The binding site on this Agaricales cutinase posed a problem of mixed chemistry. Much of it lay in loops, where hydrophobic side chains alternated with charged groups and exposed backbone, so a binder had to cover nonpolar surface without stranding the polar atoms beside it. An 84-residue helical minibinder was varied against this site, each step being made on the best design so far, called the template. All structures and outcomes here were computed, and none was tested by experiment.

Target sequence: MGAMAMAVPVVRRHECASVYLIHAAGTFENGLGVVGKPLAGNLTDVLPSFAAVGLDSSAEYDATVAEGGQTMGDLIANLSSTCPEQKFILSGYSKGAMVVHATDLSDELKSHVCGISVFGDPDDAKGLAAGRGLADVWPIVDPVIGVNVAPFCNDGDAICDGGLDIATHLAYATDGSVTQAAAVLAAACA

Starting binder sequence: GDDDDEDSEEQQKANAKAIKEIYDLSKKLASKMVGSEEELRKVMRKLAVEFFDDKSGRKILDKYKDSDDKEEVLKKQVKKLLKE

This is the structural model for those sequences.
């Protein structure tokens, strides 16, 4: 009683969501983009305390992938300091998937990440950037899909699958991939 | 909100359409310039890297959108990539 009255109260300017999605959109997109928006919508529908943000793409996307990863990491650190019980979902589409892989976190901050999804990932096994050290930060475990990672790569996708088909790279928002990702992520982060 | 998201969605849809057009036309042009599917895959991978990896992709997109001769822009781009 006296300790609460004498101690500086924990002042929350707004409620901390229990689960917070940070999405890195694809090239030339802003905010949540074409994949992040429906992903956030589906997660809002099933998680009782959820918020989402897309990385500001004006500077971070037109810059290097490493700069994007630093921005995502700094945001996670800032949100975690303000909301210490908050868990994070990280997601990335196309170039944004590379941003997720470049997001190097301390072990403490990694413990706040409950799920990751990547779509059309250039760092996938057959992708444009295959072999660039995906396993160092956020490994994709094959053939067992862990609850913390939901990798999505359409057959023939020119970016992630070594194919010639750009239409499959543009289809993730509407082909059921986002629905499956949301279900896996909600289960992992519940 | 909704109005901002709709404006952003319209811009994103326009960019996605342009990206698809650039890729599809470049693939058509490249297929006439190379002798095998392997060569086609190599040049289209180079295009995808240049287009998606850094600010050069913005330049290609803007040049395509602003050009009166979109095919010639992409033909020059494909020829450049074939030399590498």
């Amino acid at each position: 009683m006296g300790a609460m009255a004498m101690a500086v109260p924990v002042v929350r300017r707004h409620e901390c969501a229990s689960v917070y999605l940070i999405h890195a959109a694809g090239t030339f997109e802003n905010g949540l983009g074409v994949v992040g928006k429906p992903l956030a919508g589906n997660l809002t529908d099933v998680l009782p305390s959820f918020a989402a943000v897309g990385l500001d793409s004006s500077a971070e996307y037109d810059a290097t992938v490493a700069e994007g990863g630093q921005t995502m990491g700094d945001l996670i650190a800032n949100l975690s300091s303000t909301c210490p019980e908050q868990k994070f979902i990280l997601s990335g589409y196309s170039k944004g998937a590379m941003v997720v892989h470049a997001t190097d976190l301390s072990d403490e901050l990694k413990s706040h990440v409950c799920g990751i999804s990547v779509f059309g990932d250039p760092d996938d096994a057959k992708g444009l950037a295959a072999g660039r050290g995906l396993a160092d930060v956020w490994p994709i475990v094959d053939p067992v899909i862990g609850v913390n990672v939901a990798p999505f790569c359409n057959d023939g996708d020119a970016i992630c699958d070594g194919g010639l088909d750009i239409a499959t790279h543009l289809a993730y928002a509407t082909d059921g991939s986002v629905t499956q990702a949301a279900a896996v992520l909600a289960a992992a982060c519940a | 909100g909704d109005d901002d998201d709709e404006d952003s969605e319209e811009q994103q849809k326009a960019n996605a359409k342009a990206i698809k057009e650039i890729y599809d036309l470049s693939k058509k042009l490249a297929s006439k310039m190379v002798g095998s599917e392997e060569e086609l895959r190599k040049v289209m991978r180079k295009l995808a890297v240049e287009f998606f990896d850094d600010k050069s992709g913005r330049k290609i997109l803007d040049k395509y959108k602003d050009s009166d001769d979109k095919e010639e822009v992409l033909k020059k781009q494909v020829k450049k990539l074939l030399k590498e």

In the starting model, the binder's helix 1 ran from target Lys37 past Phe28 to Leu170. Helix 2 lay against target Leu164, Leu128 and Ile159, and helix 3 also touched target Phe28.

## Step 1: Positions 41 and 58

Replacing binder Arg41 with Asp and Arg58 with Ala was predicted to weaken binding. The arginines had rested against target Leu164 and Phe28, respectively. Shorter side chains may have lost that reach, but the variant could not be placed reliably, so its contacts were unknown. The starting design remained the template.

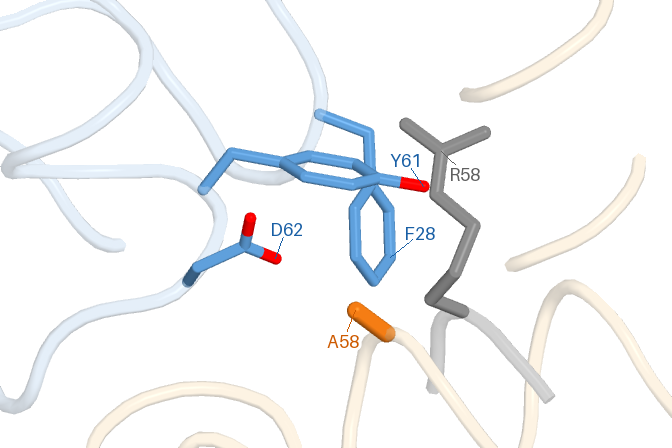
Binder Arg58 to Ala near target Phe28, Tyr61 and Asp62, with the old side chain gray, the new one orange and target residues blue. Throughout, dashed lines are the polar contacts of just the one model drawn; only those that persist from model to model count as bonds in the text.

## Step 2: Position 61

With binder Leu61 to Phe, predicted affinity rose sharply. Both side chains met target Phe28 from helix 3, but the ring probably offered this aromatic neighbor a broader surface. Binder Arg41 and Arg45 also gained hydrogen bonds to the backbone of target Gly162 and Leu128, and binder Phe52 reached target Thr27, suggesting that the wider interface had settled differently. This variant became the template.

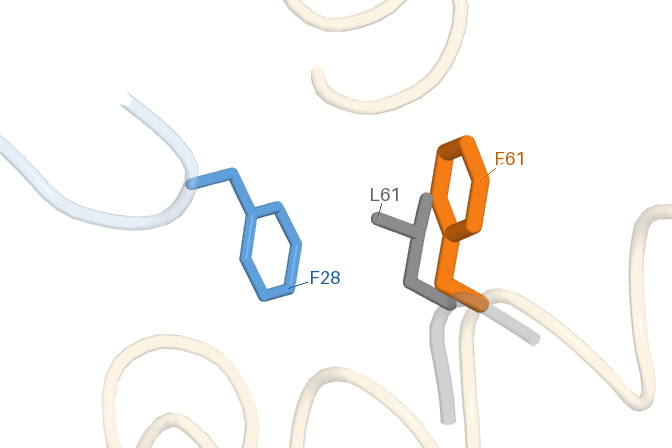
Binder Leu61 to Phe beside target Phe28.

## Step 3: Positions 51 and 53

Two replacements in the binder's helix 2, Phe51 to Leu and Asp53 to Leu, were predicted to strengthen binding. Asp53 had only grazed target Lys95, whereas Leu53 nestled among target Lys95, Met98, Pro122 and Leu128. Leu51 gave up most of its predecessor's contact with target Phe28. Binder Arg58 gained a salt bridge to target Asp62, while binder Asp54 lost one to target Lys95. Covering a largely nonpolar patch plausibly outweighed the losses, although neither replacement was tested alone. Both were carried forward.

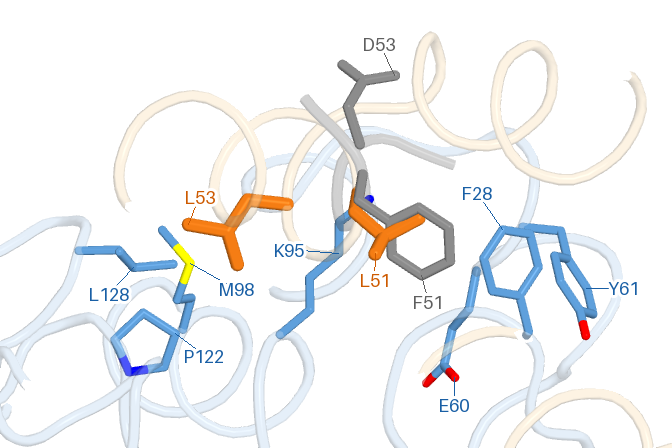
Binder Asp53 to Leu and Phe51 to Leu, with target Phe28, Lys95, Met98, Pro122 and Leu128.

## Step 4: Position 52

Predicted affinity fell with binder Phe52 to Glu. The ring had lain against target Ile159 and Ile166. Glutamate added a hydrogen bond to target Thr27 but lost Ile166, and binder Tyr23 and Lys27 lost their contacts with target Leu164. The new bond apparently could not repay the cost of putting a charge on a hydrophobic surface, and Phe52 stayed.

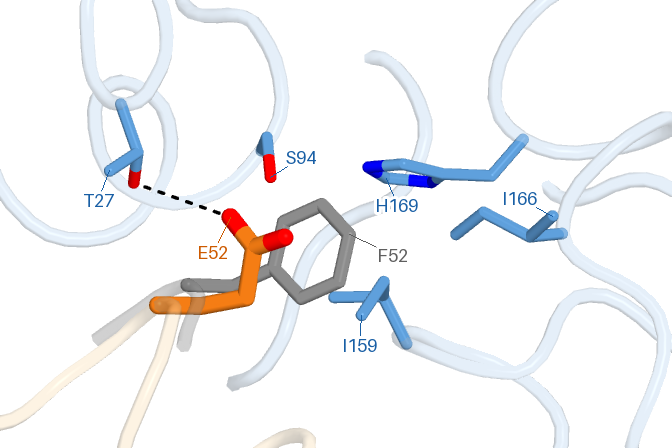
Binder Phe52 to Glu among target Thr27, Ile159 and Ile166.

## Step 5: Positions 52 and 58

Binder Phe52 to Asn, together with Arg58 to Phe, was predicted to weaken binding greatly. The small, polar Asn52 kept target Ile159 but lost Ile166. Phe58 exchanged the salt bridge to target Asp62 for contact with target Phe28 and Tyr61, and binder Leu40 left target Leu164. The change at position 52 echoed step 4, though either replacement could have contributed. Neither was kept.

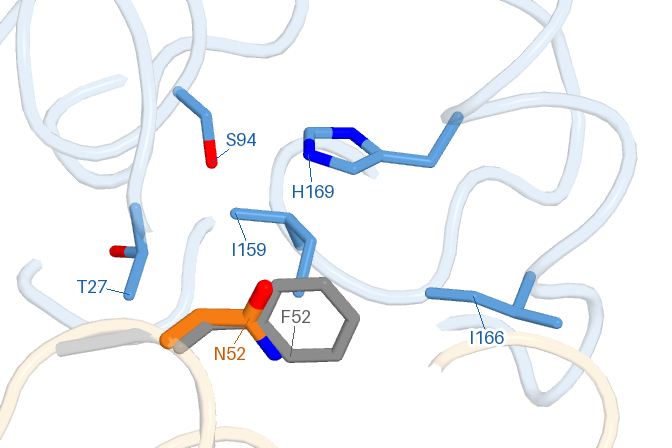
Binder Phe52 to Asn among target Thr27, Ile159 and Ile166.

## Step 6: Position 20

Binder Lys20 to Leu left predicted affinity about the same. This helix 1 position stayed on target Leu170 while trading Ile166 for Ala167, and the salt bridges from binder Glu9 and Arg58 disappeared. Lysine's hydrocarbon stem may already have supplied much of what leucine offered. The template was unchanged.

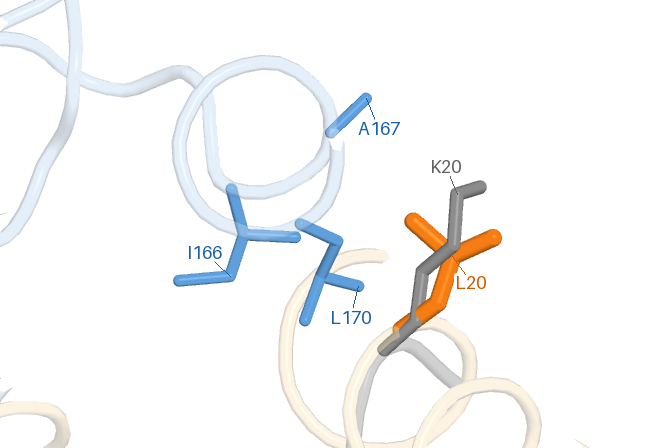
Binder Lys20 to Leu beside target Ile166, Ala167 and Leu170.

## Step 7: Positions 12 and 53

Combining binder Gln12 to Tyr with Leu53 to Phe lowered predicted affinity. Tyr12 kept target Glu29 and added Val34, while Phe53 added target Ile159 to the patch leucine had covered. Binder Glu9 and Arg58 lost their salt bridges, but that had been tolerated in step 6. The contacts did not explain the decline, though the bulkier rings may have fitted less comfortably. Both were discarded.

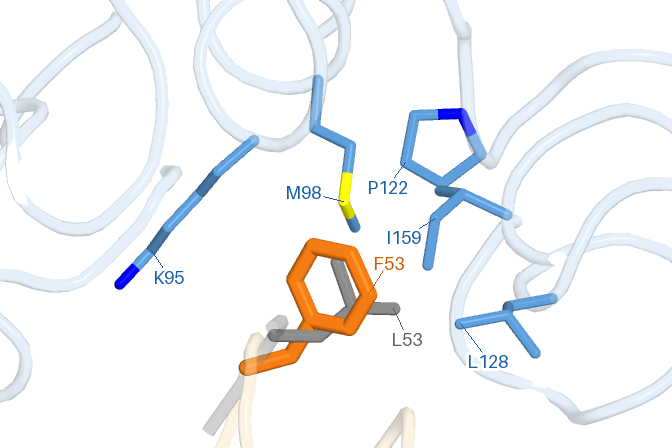
Binder Leu53 to Phe among target Lys95, Met98, Pro122, Leu128 and Ile159.

## Step 8: Positions 49 and 58

Little change in binding was predicted for binder Val49 to Ile with Arg58 to Met. Isoleucine touched target Leu128 as valine had, and Met58 leaned on target Phe28 in place of the salt bridge to target Asp62. That bridge therefore seemed replaceable. The template retained Val49 and Arg58.

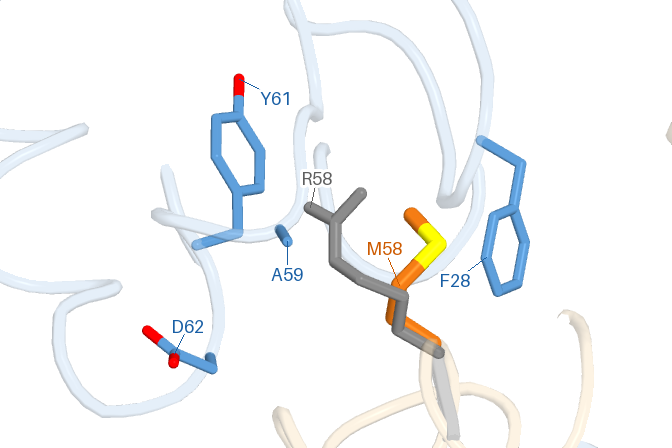
Binder Arg58 to Met near target Phe28, Tyr61 and Asp62.

## Step 9: Positions 19 and 41

Predicted affinity rose with binder Ile19 to Met and Arg41 to Trp. Met19 remained against target Phe28, and Trp41 preserved both the contact with target Leu164 and the hydrogen bond to the backbone of Gly162. Binder Arg45 gained a bond to the backbone of target Lys126, while binder Arg58 lost its salt bridge. Tryptophan combines a hydrogen bond donor with a broad nonpolar face, and flexible methionine can mold itself to a ring, so either might have helped. Both entered the template.

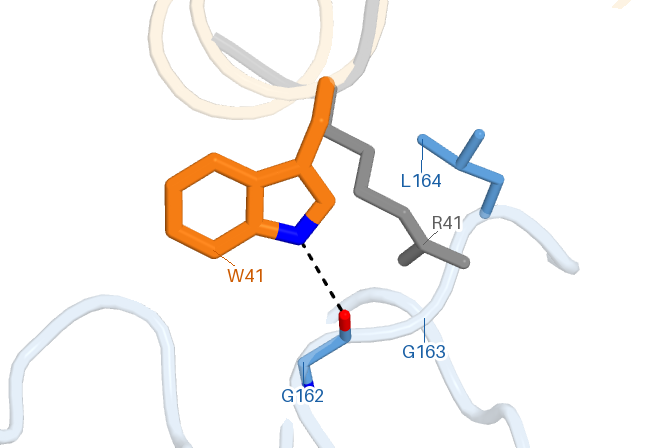
Binder Arg41 to Trp beside target Gly162, Gly163 and Leu164.

## Step 10: Positions 19 and 41 again

Binder Met19 to Gln, with Trp41 back to Arg, was predicted to weaken binding. Both positions kept their partners, but binder Arg45 lost its bond to target Lys126. More polar side chains probably suited target Phe28 and Leu164 less well, although the two effects could not be separated. Met19 and Trp41 stayed.

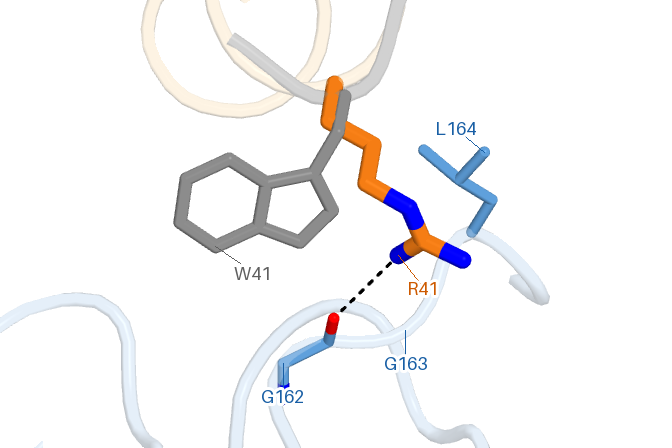
Binder Trp41 to Arg beside target Gly162, Gly163 and Leu164.

## Step 11: Positions 9 and 19

After binder Glu9 to Gln and Met19 to Leu, predicted affinity held roughly steady. Gln9 gave up the salt bridge to target Lys37 but still touched it, and bonded to the backbone of target Gly33. Leu19 covered target Phe28 as methionine had. These seemed to be workable alternatives, but the template did not change.

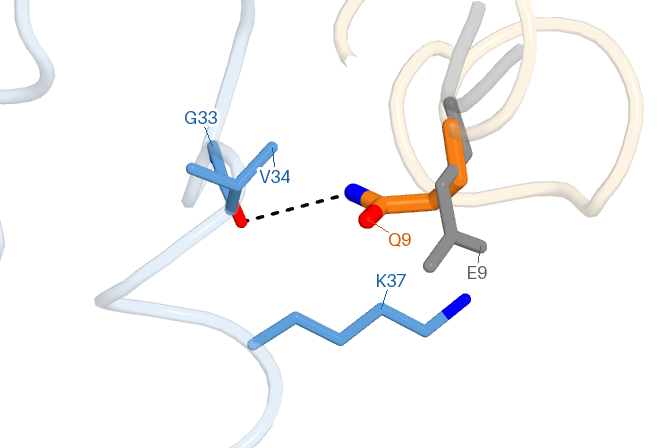
Binder Glu9 to Gln near target Gly33, Val34 and Lys37.

## Step 12: Positions 9 and 44

Weaker binding was predicted for binder Glu9 to Asp with Met44 to Ile. Asp9 maintained the salt bridge to target Lys37, and Ile44 still met target Leu164. Binder Tyr23 exchanged contact with target Ala158 for a bond to the Leu164 backbone, and binder Arg45 lost target Lys126. The shorter acid or the branched isoleucine may have shifted the helices, and neither was adopted.

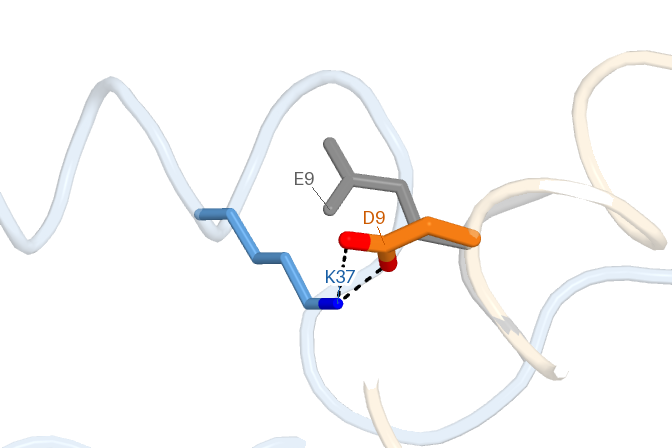
Binder Glu9 to Asp beside target Lys37.

## Step 13: Position 20

On its own, binder Lys20 to Ile reduced predicted affinity. Lysine had touched target Ile166, Ala167 and Leu170, whereas isoleucine missed Ala167. Since leucine had been tolerated on an earlier template, shape was a likelier cause than lost charge: isoleucine branches close to the backbone, which restricts its fit in a helix. Lys20 remained.

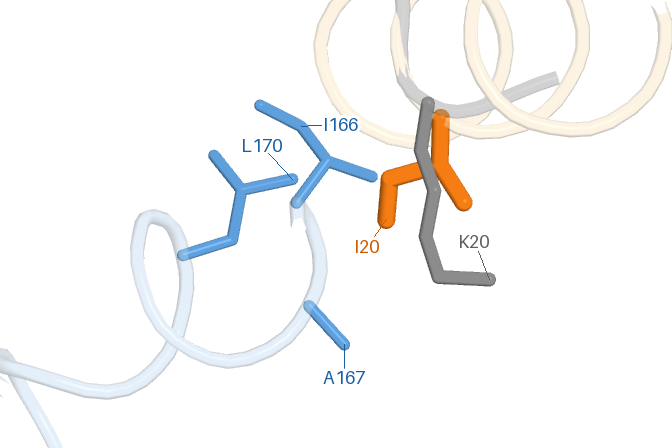
Binder Lys20 to Ile beside target Ile166, Ala167 and Leu170.

## Step 14: Positions 12 and 52

Predicted affinity fell steeply with binder Gln12 to Phe and Phe52 to Arg. Position 12 stayed against target Glu29. Arg52 found a hydrogen bond to target Ser94 but lost Ile166, and binder Lys20 lost target Ala167. A charge beside the target's isoleucines was again a plausible cost, though Phe12 may have shared responsibility. The pair was set aside.

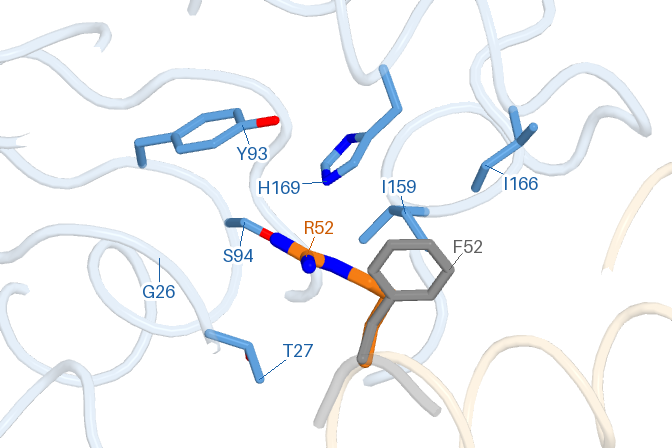
Binder Phe52 to Arg among target Thr27, Ser94, Ile159 and Ile166.

## Step 15: Positions 45 and 52

Binder Arg45 to Met with Phe52 to Glu was predicted to weaken binding severely. No dependable model of the complex emerged. In the template, Arg45 had donated hydrogen bonds to the backbone of target Lys126 and Gly127, which methionine's side chain cannot do. This may have compounded the cost of Glu52 seen in step 4. The template stood.

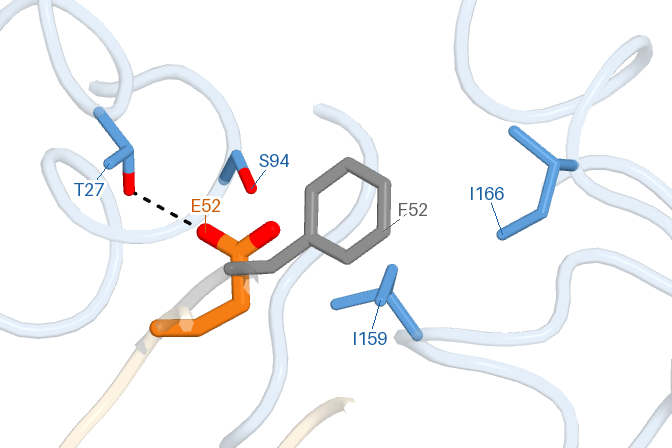
Binder Phe52 to Glu with target Thr27, Ser94, Ile159 and Ile166.

## Step 16: Position 40

A large fall in predicted affinity followed binder Leu40 to Pro. Leucine had rested on target Leu164, but proline made no consistent contact, and binder Trp41 and Arg45 lost their hydrogen bonds to the target backbone. Proline lacks the amide hydrogen that helps hold a helix together, so it probably distorted helix 2. Leu40 was retained.

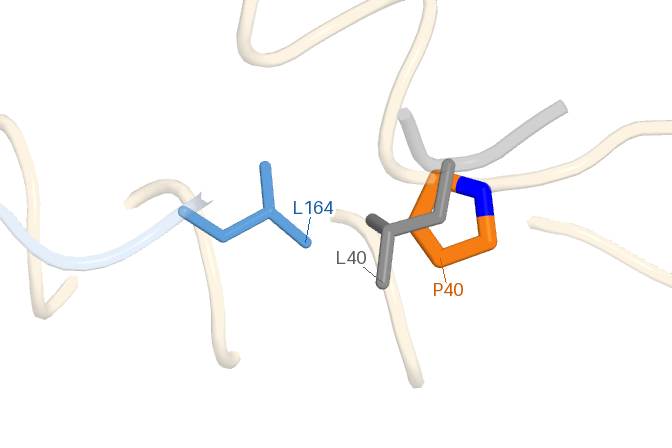
Binder Leu40 to Pro beside target Leu164.

## Step 17: Position 48

Binder Ala48 to Met was predicted to weaken binding markedly. Methionine kept alanine's contact with target Leu128 and extended to Ile159. As in step 12, however, binder Tyr23 moved off target Ala158 and binder Arg45 lost target Lys126. The longer side chain may have wedged apart surfaces that alanine let lie close, and it was not kept.

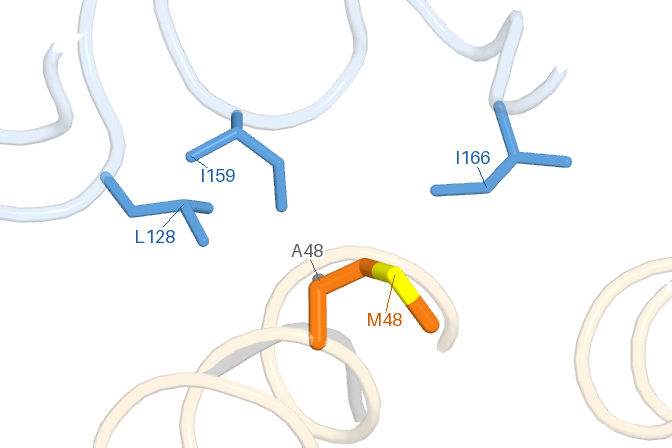
Binder Ala48 to Met among target Leu128, Ile159 and Ile166.

## Step 18: Positions 45 and 52

With binder Arg45 to Gln and Phe52 to Leu, predicted affinity fell. Gln45 still touched target Leu128 but made neither bond to Lys126 and Gly127. Leu52 kept target Ile159 and lost Ile166. Both side chains were perhaps too short for their predecessors' roles, though their separate costs were unknown. Neither was adopted.

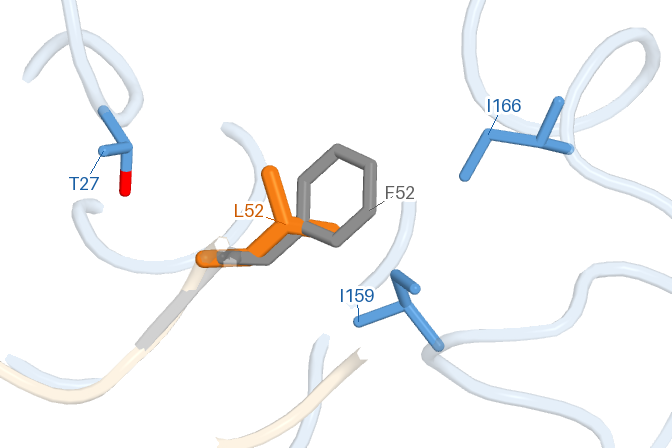
Binder Phe52 to Leu among target Thr27, Ile159 and Ile166.

## What the predictions favored

The best design was the template from step 9, predicted to bind far more strongly than the start. It carried Ile19 to Met, Arg41 to Trp, Phe51 to Leu, Asp53 to Leu and Leu61 to Phe.

Final binder sequence: GDDDDEDSEEQQKANAKAMKEIYDLSKKLASKMVGSEEELWKVMRKLAVELFLDKSGRKIFDKYKDSDDKEEVLKKQVKKLLKE

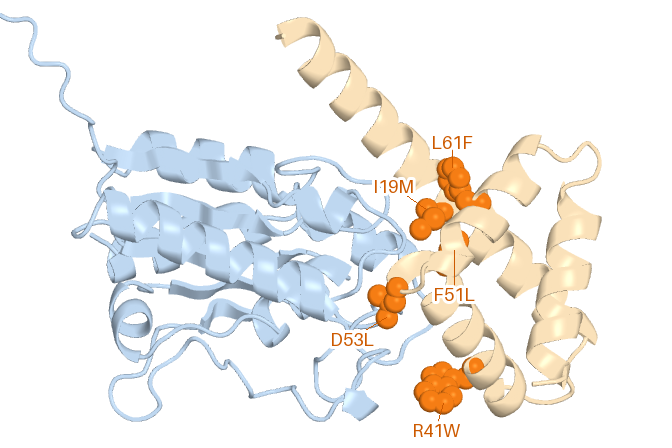
The final complex, with the target pale blue, the binder pale orange and side chains that differ from the start as orange spheres.

The predictions favored well-fitted nonpolar side chains on the target's hydrophobic loop residues. Target Phe28 was best served by phenylalanine at binder position 61, the only gain traced to a single replacement, with methionine or leucine at 19. Binder Phe52 spanned target Ile159 and Ile166, binder Leu53 covered the patch around target Met98 and Pro122, and binder Tyr23, Leu40, Trp41 and Met44 surrounded target Leu164. The favored polar contacts ran from binder Trp41 and Arg45 to the target backbone, whereas the salt bridges from positions 9 and 58 appeared exchangeable.

The predictions disfavored proline at binder position 40, the bulk of methionine at 48 and isoleucine at 20. Every variant lacking Phe52 also fared worse, even when a charged replacement formed a new hydrogen bond there.